# Side-chain replacements in a nanobody against a Duganella lipocalin-like protein

The target was a lipocalin-like domain-containing protein from Duganella.

Target sequence: MRQLKLLLPWLLCATAGHASACAINEQDLLQSWSRSKGGDFEEFKLAREGGVRSFSSFLDHRLEMTGSWTFTKCLLHVANGSNAKLSVDYKVVSLDKGVLTLQDRDSGETSVYKRLR

Starting nanobody, numbered sequentially along the chain: QVQLQESGGGLVQPGGSLRLSCAASGFALGLLNMGWFRQAPGKEREFVAASIKSTRSTNYADSVKGRFTISTDNAKNTVYLQMNSLNSGDTAVYYCAAMERKSSNVRDVSNVLYWGQGTQVTVSS

This is the structural model for those sequences.
Amino acid sequence: MRQLKLLLPWLLCATAGHASACAINEQDLLQSWSRSKGGDFEEFKLAREGGVRSFSSFLDHRLEMTGSWTFTKCLLHVANGSNAKLSVDYKVVSLDKGVLTLQDRDSGETSVYKRLR
Amino acid sequence: QVQLQESGGGLVQPGGSLRLSCAASGFALGLLNMGWFRQAPGKEREFVAASIKSTRSTNYADSVKGRFTISTDNAKNTVYLQMNSLNSGDTAVYYCAAMERKSSNVRDVSNVLYWGQGTQVTVSS
């Protein structure tokens, strides 16, 4: 009974391939998104007009930041408009029925947003 | 335009407390590591405290650990430094600092992208 943990755990790791395909369509991200957390109302908008990808965010309905974004292979990159070094990468974990789940690539923190009509 | 504005400095007796505030504009607080540095007359600017986004943790200079607490209020886009049990060695100009999220060394002044104007803290002996 003491030896059961040694059986074949590494064989499953050897079959893990890289999932390079992203099932999430950039077009579906072109919305305003919101959540409530700890008494704060967070909102951001992803837009694309004339090839320009613009980002804006609001905290309790007050403009917090404007900037740019890109989306490639389920990675959402958001950058400040005044200094592109001020940026964050999110993995888009899921987008289904107006619910967007993001994971901060640095902290691993998951955030859930609802579409704001 | 990214801007940091400190407030809350002043004159305080030894053993007293102050809370410093740093109002940030032009960026979301989640995009930067935020911290506090201080500079006494004739000395180099030294690290005090940092809030590190990538590890969701805080870092303190040994001289202030247990007495100072860094925190954030996202609704106000503001970073705080609560300073308790103040002593004469804490007399300095305190600066709010913003650093890249990916910086590996939040204690290094060369990694600071933006500084506030500074606020004077004086602990009378």

All structures and outcomes here came from computational prediction, not measurement, and real binding may differ.

## R101I

In CDR3 of the binder, R101 formed salt bridges with the target's D104 and D106 and packed against D106. The predicted effect of R101I was a loss in affinity. The mutant could not be placed on the target with confidence, so its contacts were unknown. Isoleucine has no charge to offer two aspartates, which probably explained the loss.

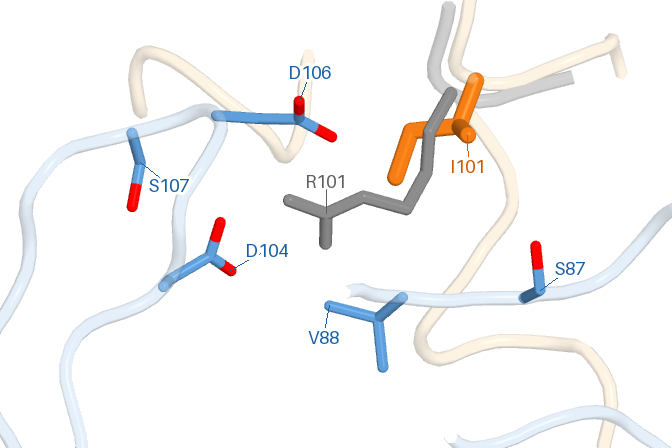
R101I laid onto the earlier design's pose near target D104, D106 and S107, with the old side chain gray, the new one orange and target residues blue. Throughout, dashed lines are the polar contacts of just the one model drawn; the text follows the consensus of the predictions, so the two can differ.

## S54R

The binder's S54, in CDR2, only grazed the target's loop residues D106 and S107. S54R was expected to leave the nanobody less able to bind. No reliable binding geometry emerged. Arginine might seem a natural partner for D106, but it may have been too long here, or too close to the binder's other positive charges.

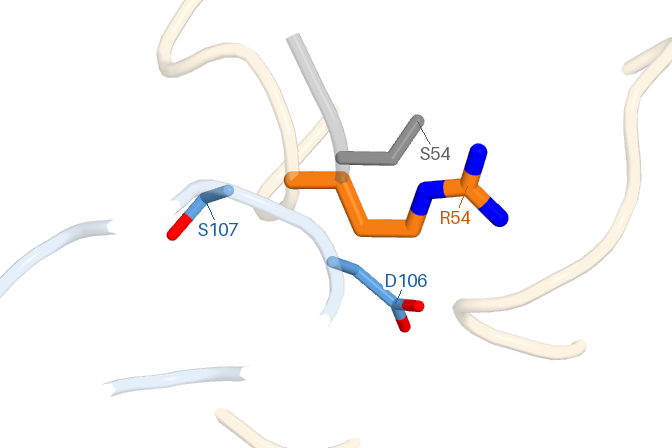
S54R beside target D106 and S107.

## G30R

G30, in the binder's CDR1, had no consistent contact with the target. When introduced, G30R improved predicted binding, and this mutant became the parent sequence.

The arginine packed against the target's E42 and E64 and formed salt bridges with both. Elsewhere, binder S54 gained contacts with target D106 and S107, and binder L113 with K85. Binder L31 lost its packing on M65 and V88, and R56 its hydrogen bond to S107. With so much shifting, the gain could not be assigned to the salt bridges; replacing a flexible glycine may itself have steadied the loop.

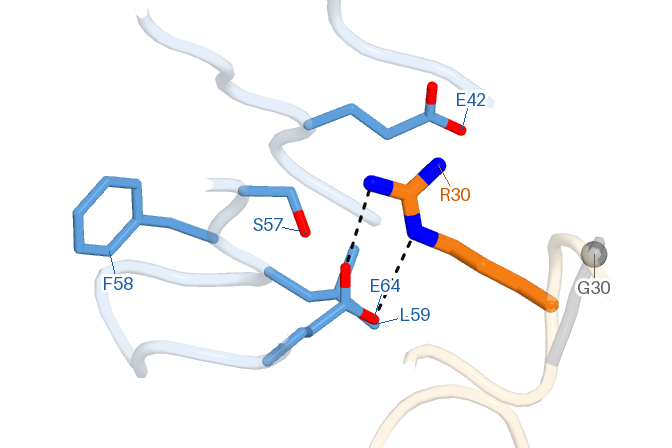
G30R with target E42, L59 and E64.

## L113E

The binder's L113, in CDR3, lay against the target's K85 and L86. The computed consequence of L113E was essentially preserved binding, and the parent sequence kept its leucine.

Glutamate retained both contacts, adding a salt bridge with K85 and a hydrogen bond to target N83. Binder R56 gained bonds to target S107 and E109, while binder A75 lost a backbone hydrogen bond to target R62. The cost of drawing a charged group out of water may have cancelled the benefit of the new bonds.

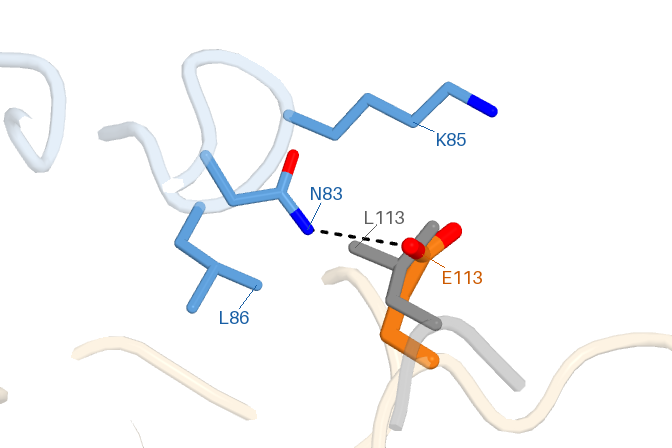
L113E beside target N83, K85 and L86.

## L32V

In CDR1, the binder's L32 packed against the target's L86. The prediction for L32V was a gain in affinity, and it joined G30R in the parent sequence.

Valine scarcely reached L86, but its neighbour L31 gained packing against target M65, L86 and S87. Binder R30 lost its packing on E42 and E64, and S54 its backbone hydrogen bond with S107. The shorter side chain probably let L31 settle more fully onto the target's hydrophobic patch.

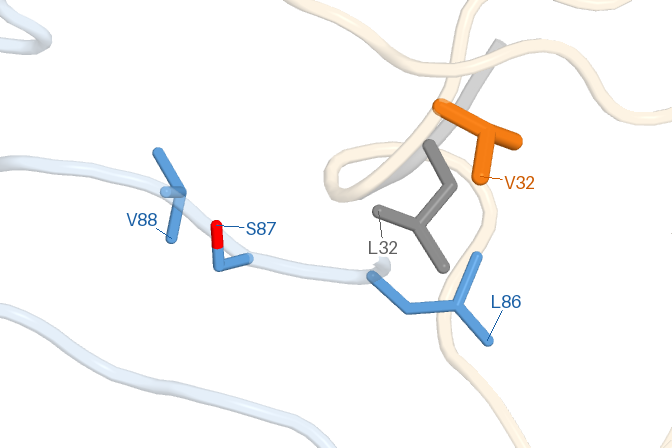
L32V near target L86, S87 and V88.

## G26I

The binder's G26, in CDR1, made a backbone hydrogen bond to the target's N80. G26I was predicted to leave the nanobody far less able to bind.

The bond disappeared, and isoleucine lay against target E42 in an altered pose. Binder F27 moved from target L86 to F55 and M65, and S25 reached E64, while A28 and R30 lost contacts with that glutamate. Glycine probably allowed a close approach or a backbone shape that a bulky residue could not.

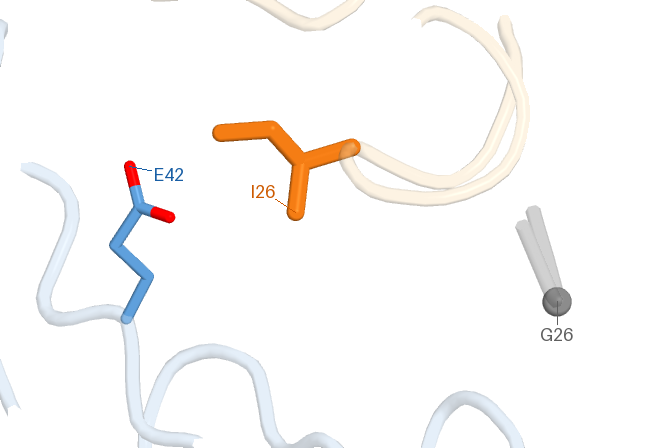
G26I near target E42, with the old binder laid onto the new pose.

## F27Y

The ring of the binder's F27, also in CDR1, rested on the target's L86. Introducing F27Y impaired modelled binding. Tyrosine still packed against L86, so the contacts did not explain the decline. Its added hydroxyl may have been poorly accommodated in a largely nonpolar spot.

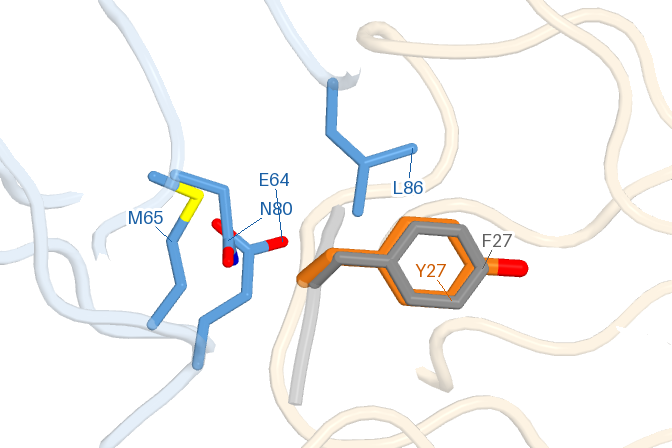
F27Y among target E64, M65, N80 and L86.

## L31Q

The binder's L31 covered the target's M65, L86, S87 and V88. The expected consequence of L31Q was weakened binding. Glutamine gave up that patch and touched target F41 instead. Binder A28 also moved from E64 to F41, and R30 met target D40. A polar amide was probably a poor substitute for leucine against methionine, leucine and valine side chains.

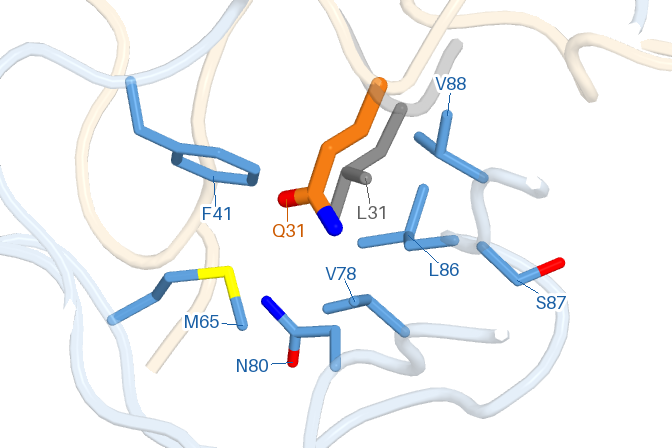
L31Q with target F41, M65, L86, S87 and V88.

## Y114W

In CDR3, the binder's Y114 hydrogen-bonded to the target's N83 and packed against N83 and L86. For Y114W, the prediction was a large loss in affinity. Tryptophan only brushed those two residues, and the hydrogen bond was gone. Its larger ring system, which lacks a hydroxyl, apparently could not reproduce tyrosine's fit against this target loop.

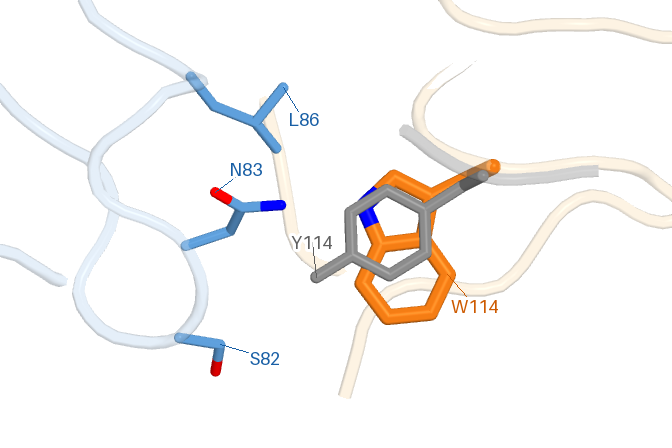
Y114W beside target S82, N83 and L86.

## Y114H

Y114H put a smaller ring in place of the same tyrosine, the partner of target N83 and L86. This mutant was expected to be less able to bind. Histidine held no lasting contact, and binder L31 lost its packing on target S87. With both a larger and a smaller ring faring worse, the site seemed to need tyrosine's particular reach and hydroxyl placement.

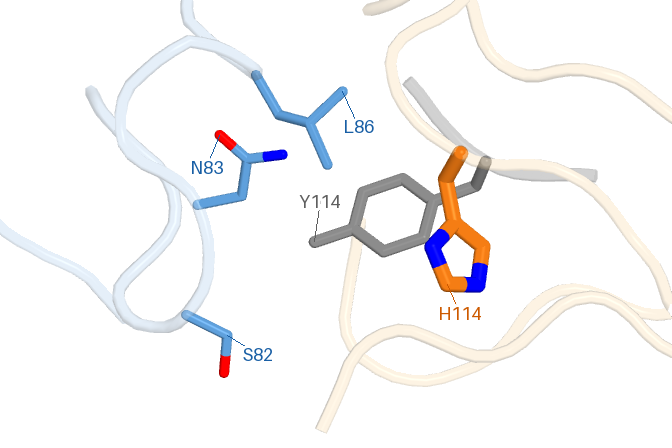
Y114H beside target S82, N83 and L86.

## S54I

In the parent sequence, the binder's S54 now packed against the target's D106. When introduced, S54I had little effect on predicted binding and was not carried forward. Isoleucine made only glancing contact with D106 and S107, and binder R101 lost its packing on D106. Serine's contact therefore seemed dispensable, although the earlier arginine suggested limits on length or charge.

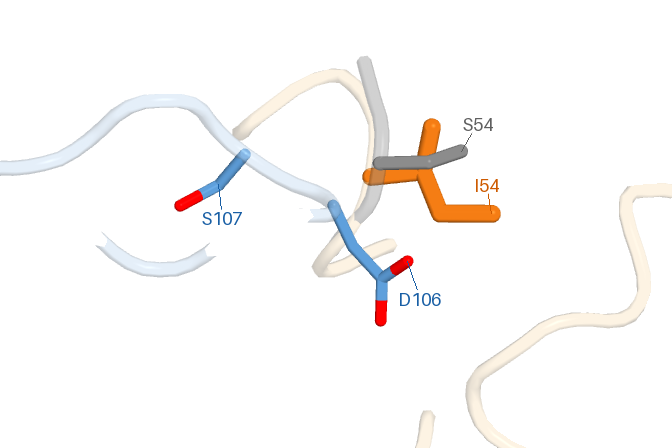
S54I beside target D106 and S107.

## G26L

G26L replaced the binder glycine whose backbone bonded to the target's N80. The modelled consequence was greatly weakened binding.

In a shifted pose, leucine packed against target E42 and L59, and its backbone bonded to E64 instead of N80. Binder Y114 also lost its hydrogen bond to N83. Leucine, unlike isoleucine, does not branch next to the backbone, so the shared problem was probably side-chain bulk.

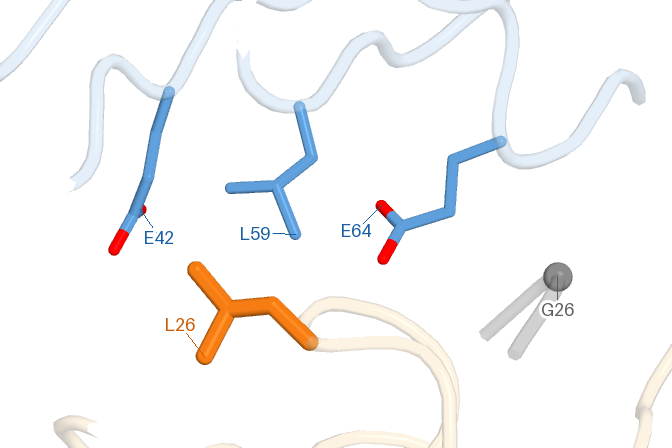
G26L near target E42, L59 and E64, with the old binder laid onto the new pose.

## R30T

At this stage, the binder's R30 formed a salt bridge with the target's E64 and a hydrogen bond to Y90. The prediction for R30T was no real difference in affinity, and arginine stayed in the parent sequence. Threonine made no persistent contact with the target. Arginine's polar bonds thus appeared to contribute little net benefit in this background.

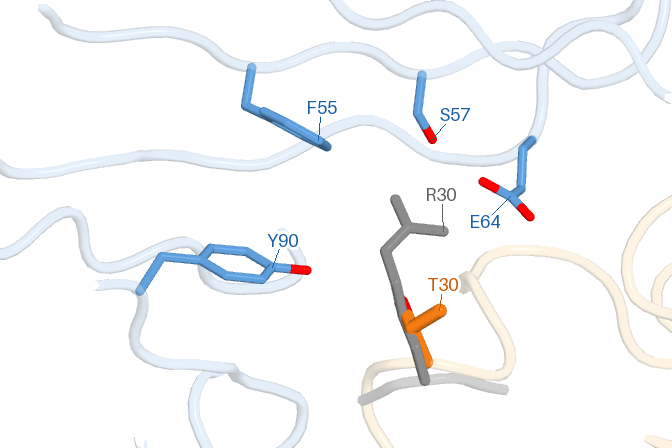
R30T near target E64 and Y90.

## R30Y

R30Y exchanged the same arginine, with its bonds to target E64 and Y90, for an aromatic residue. The mutant was expected to bind about as well as the parent sequence, which remained unchanged.

Tyrosine packed against target V88 instead. Three very different side chains had now performed alike, suggesting that the earlier gain came from removing glycine. Glycine itself was not retested alongside V32.

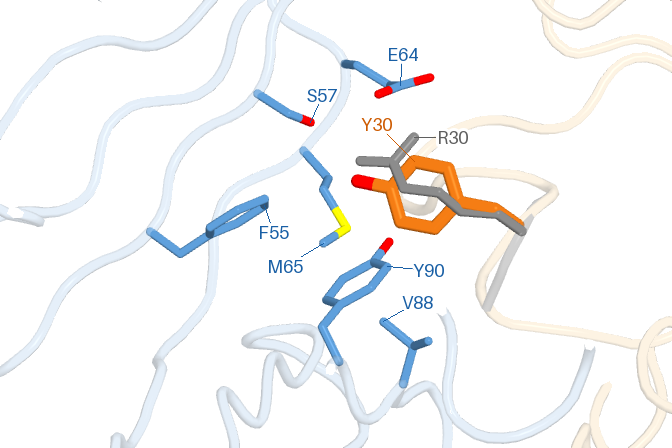
R30Y with target E64, V88 and Y90.

## A28S

The binder's A28, in CDR1, packed against the target's E64. Introducing A28S improved computed binding, and the replacement entered the parent sequence.

Serine kept the packing and added a hydrogen bond to E64, while the binder's framework residue N77 gained contact with target L59. The hydroxyl probably helped by giving the carboxylate a donor with very little added bulk.

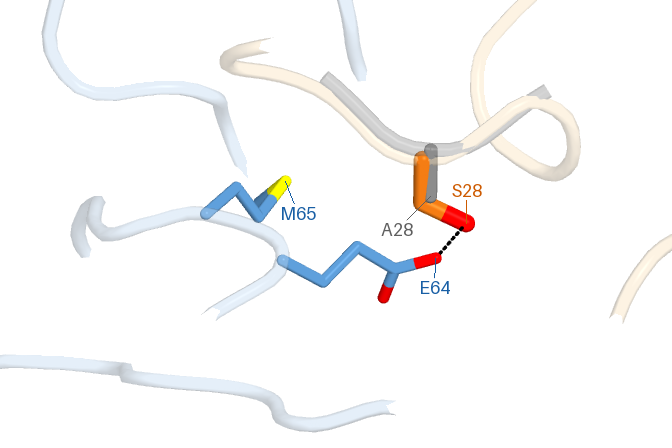
A28S beside target E64 and M65.

## F27I

With S28 in place, the binder's F27 still rested on the target's L86. The predicted consequence of F27I was much weaker binding.

Isoleucine also packed against L86, and binder V32 gained contact there, so the contacts alone did not account for the loss. Phenylalanine's flat ring may have filled the space or supported CDR1 in a way that a branched side chain could not.

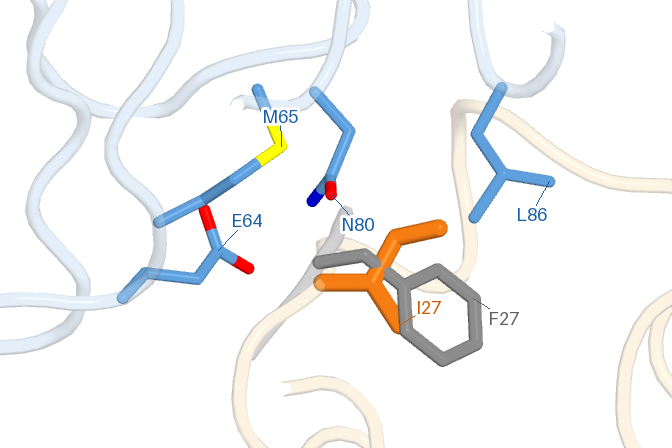
F27I among target E64, M65, N80 and L86.

## F27Y with S28 present

F27Y was made again, this time in the parent sequence containing S28, where F27 packed against target L86. The prediction was a large loss in affinity, greater than the first time.

Tyrosine kept the L86 contact, but binder Y114 lost its packing on target N83. Taken together, the mutants at position 27 suggested a need for both an aromatic shape and a nonpolar tip.

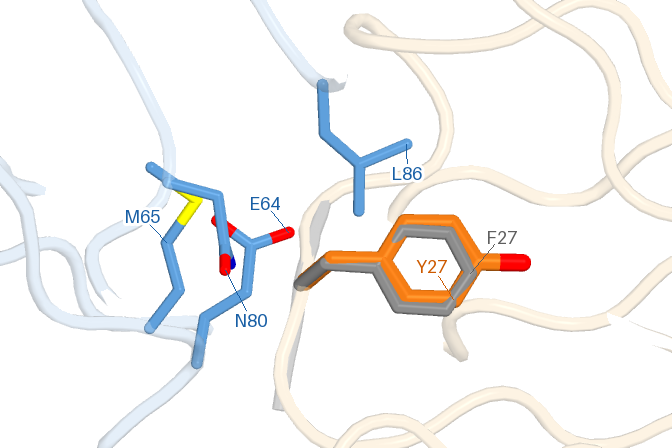
F27Y in the S28 background, among target E64, M65, N80 and L86.

## The resulting design

The best design carried A28S+G30R+L32V, all in CDR1. Its predicted binding was far better than that of the starting nanobody, and its interface was modelled with confidence.

Final sequence: QVQLQESGGGLVQPGGSLRLSCAASGFSLRLVNMGWFRQAPGKEREFVAASIKSTRSTNYADSVKGRFTISTDNAKNTVYLQMNSLNSGDTAVYYCAAMERKSSNVRDVSNVLYWGQGTQVTVSS

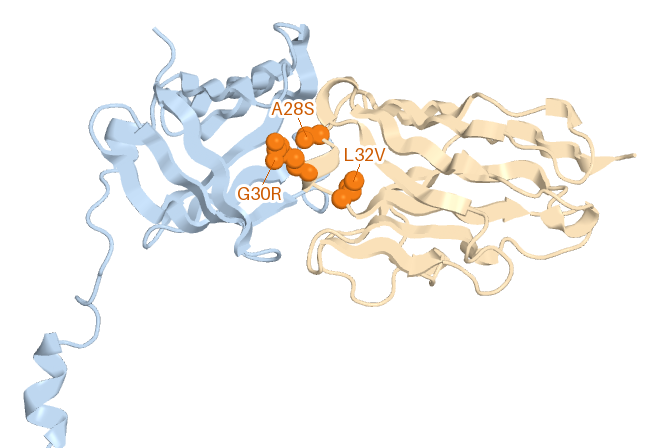
The whole final complex, with the target pale blue, the binder pale orange and the side chains that differ from the start shown as orange spheres.

## What the predictions favored for this target

The predictions favored a hydrophobic core around the target's L86. Binder F27 rested on it, L31 extended over M65, S87 and V88, and Y114 joined it while hydrogen-bonding to N83. Phenylalanine, leucine and tyrosine, respectively, outperformed every alternative tried, and the shorter valine at binder position 32 seemed to help L31 fit.

Around this core, the models favored glycine at binder position 26, with its backbone bonded to target N80, and a small hydrogen-bond donor at 28, facing E64. They also favored a positive side chain at 101 for target D104 and D106. Binder K102 paired with D89 and D106, R56 bonded to S107, and E100 lay against K85, but these three positions were never varied.

Binder position 30 accepted arginine, threonine or tyrosine; in the final model its arginine paired with target E42 but also sat near the like-charged R35. Position 113 accepted leucine or glutamate, and 54 serine or isoleucine. Extra salt bridges did not reliably improve predicted affinity.

The predictions argued against bulk at binder position 26, a hydroxyl or loss of the ring at 27, a polar amide at 31, glycine at 30, arginine at 54, a hydrophobic residue in place of R101, and tryptophan or histidine at 114.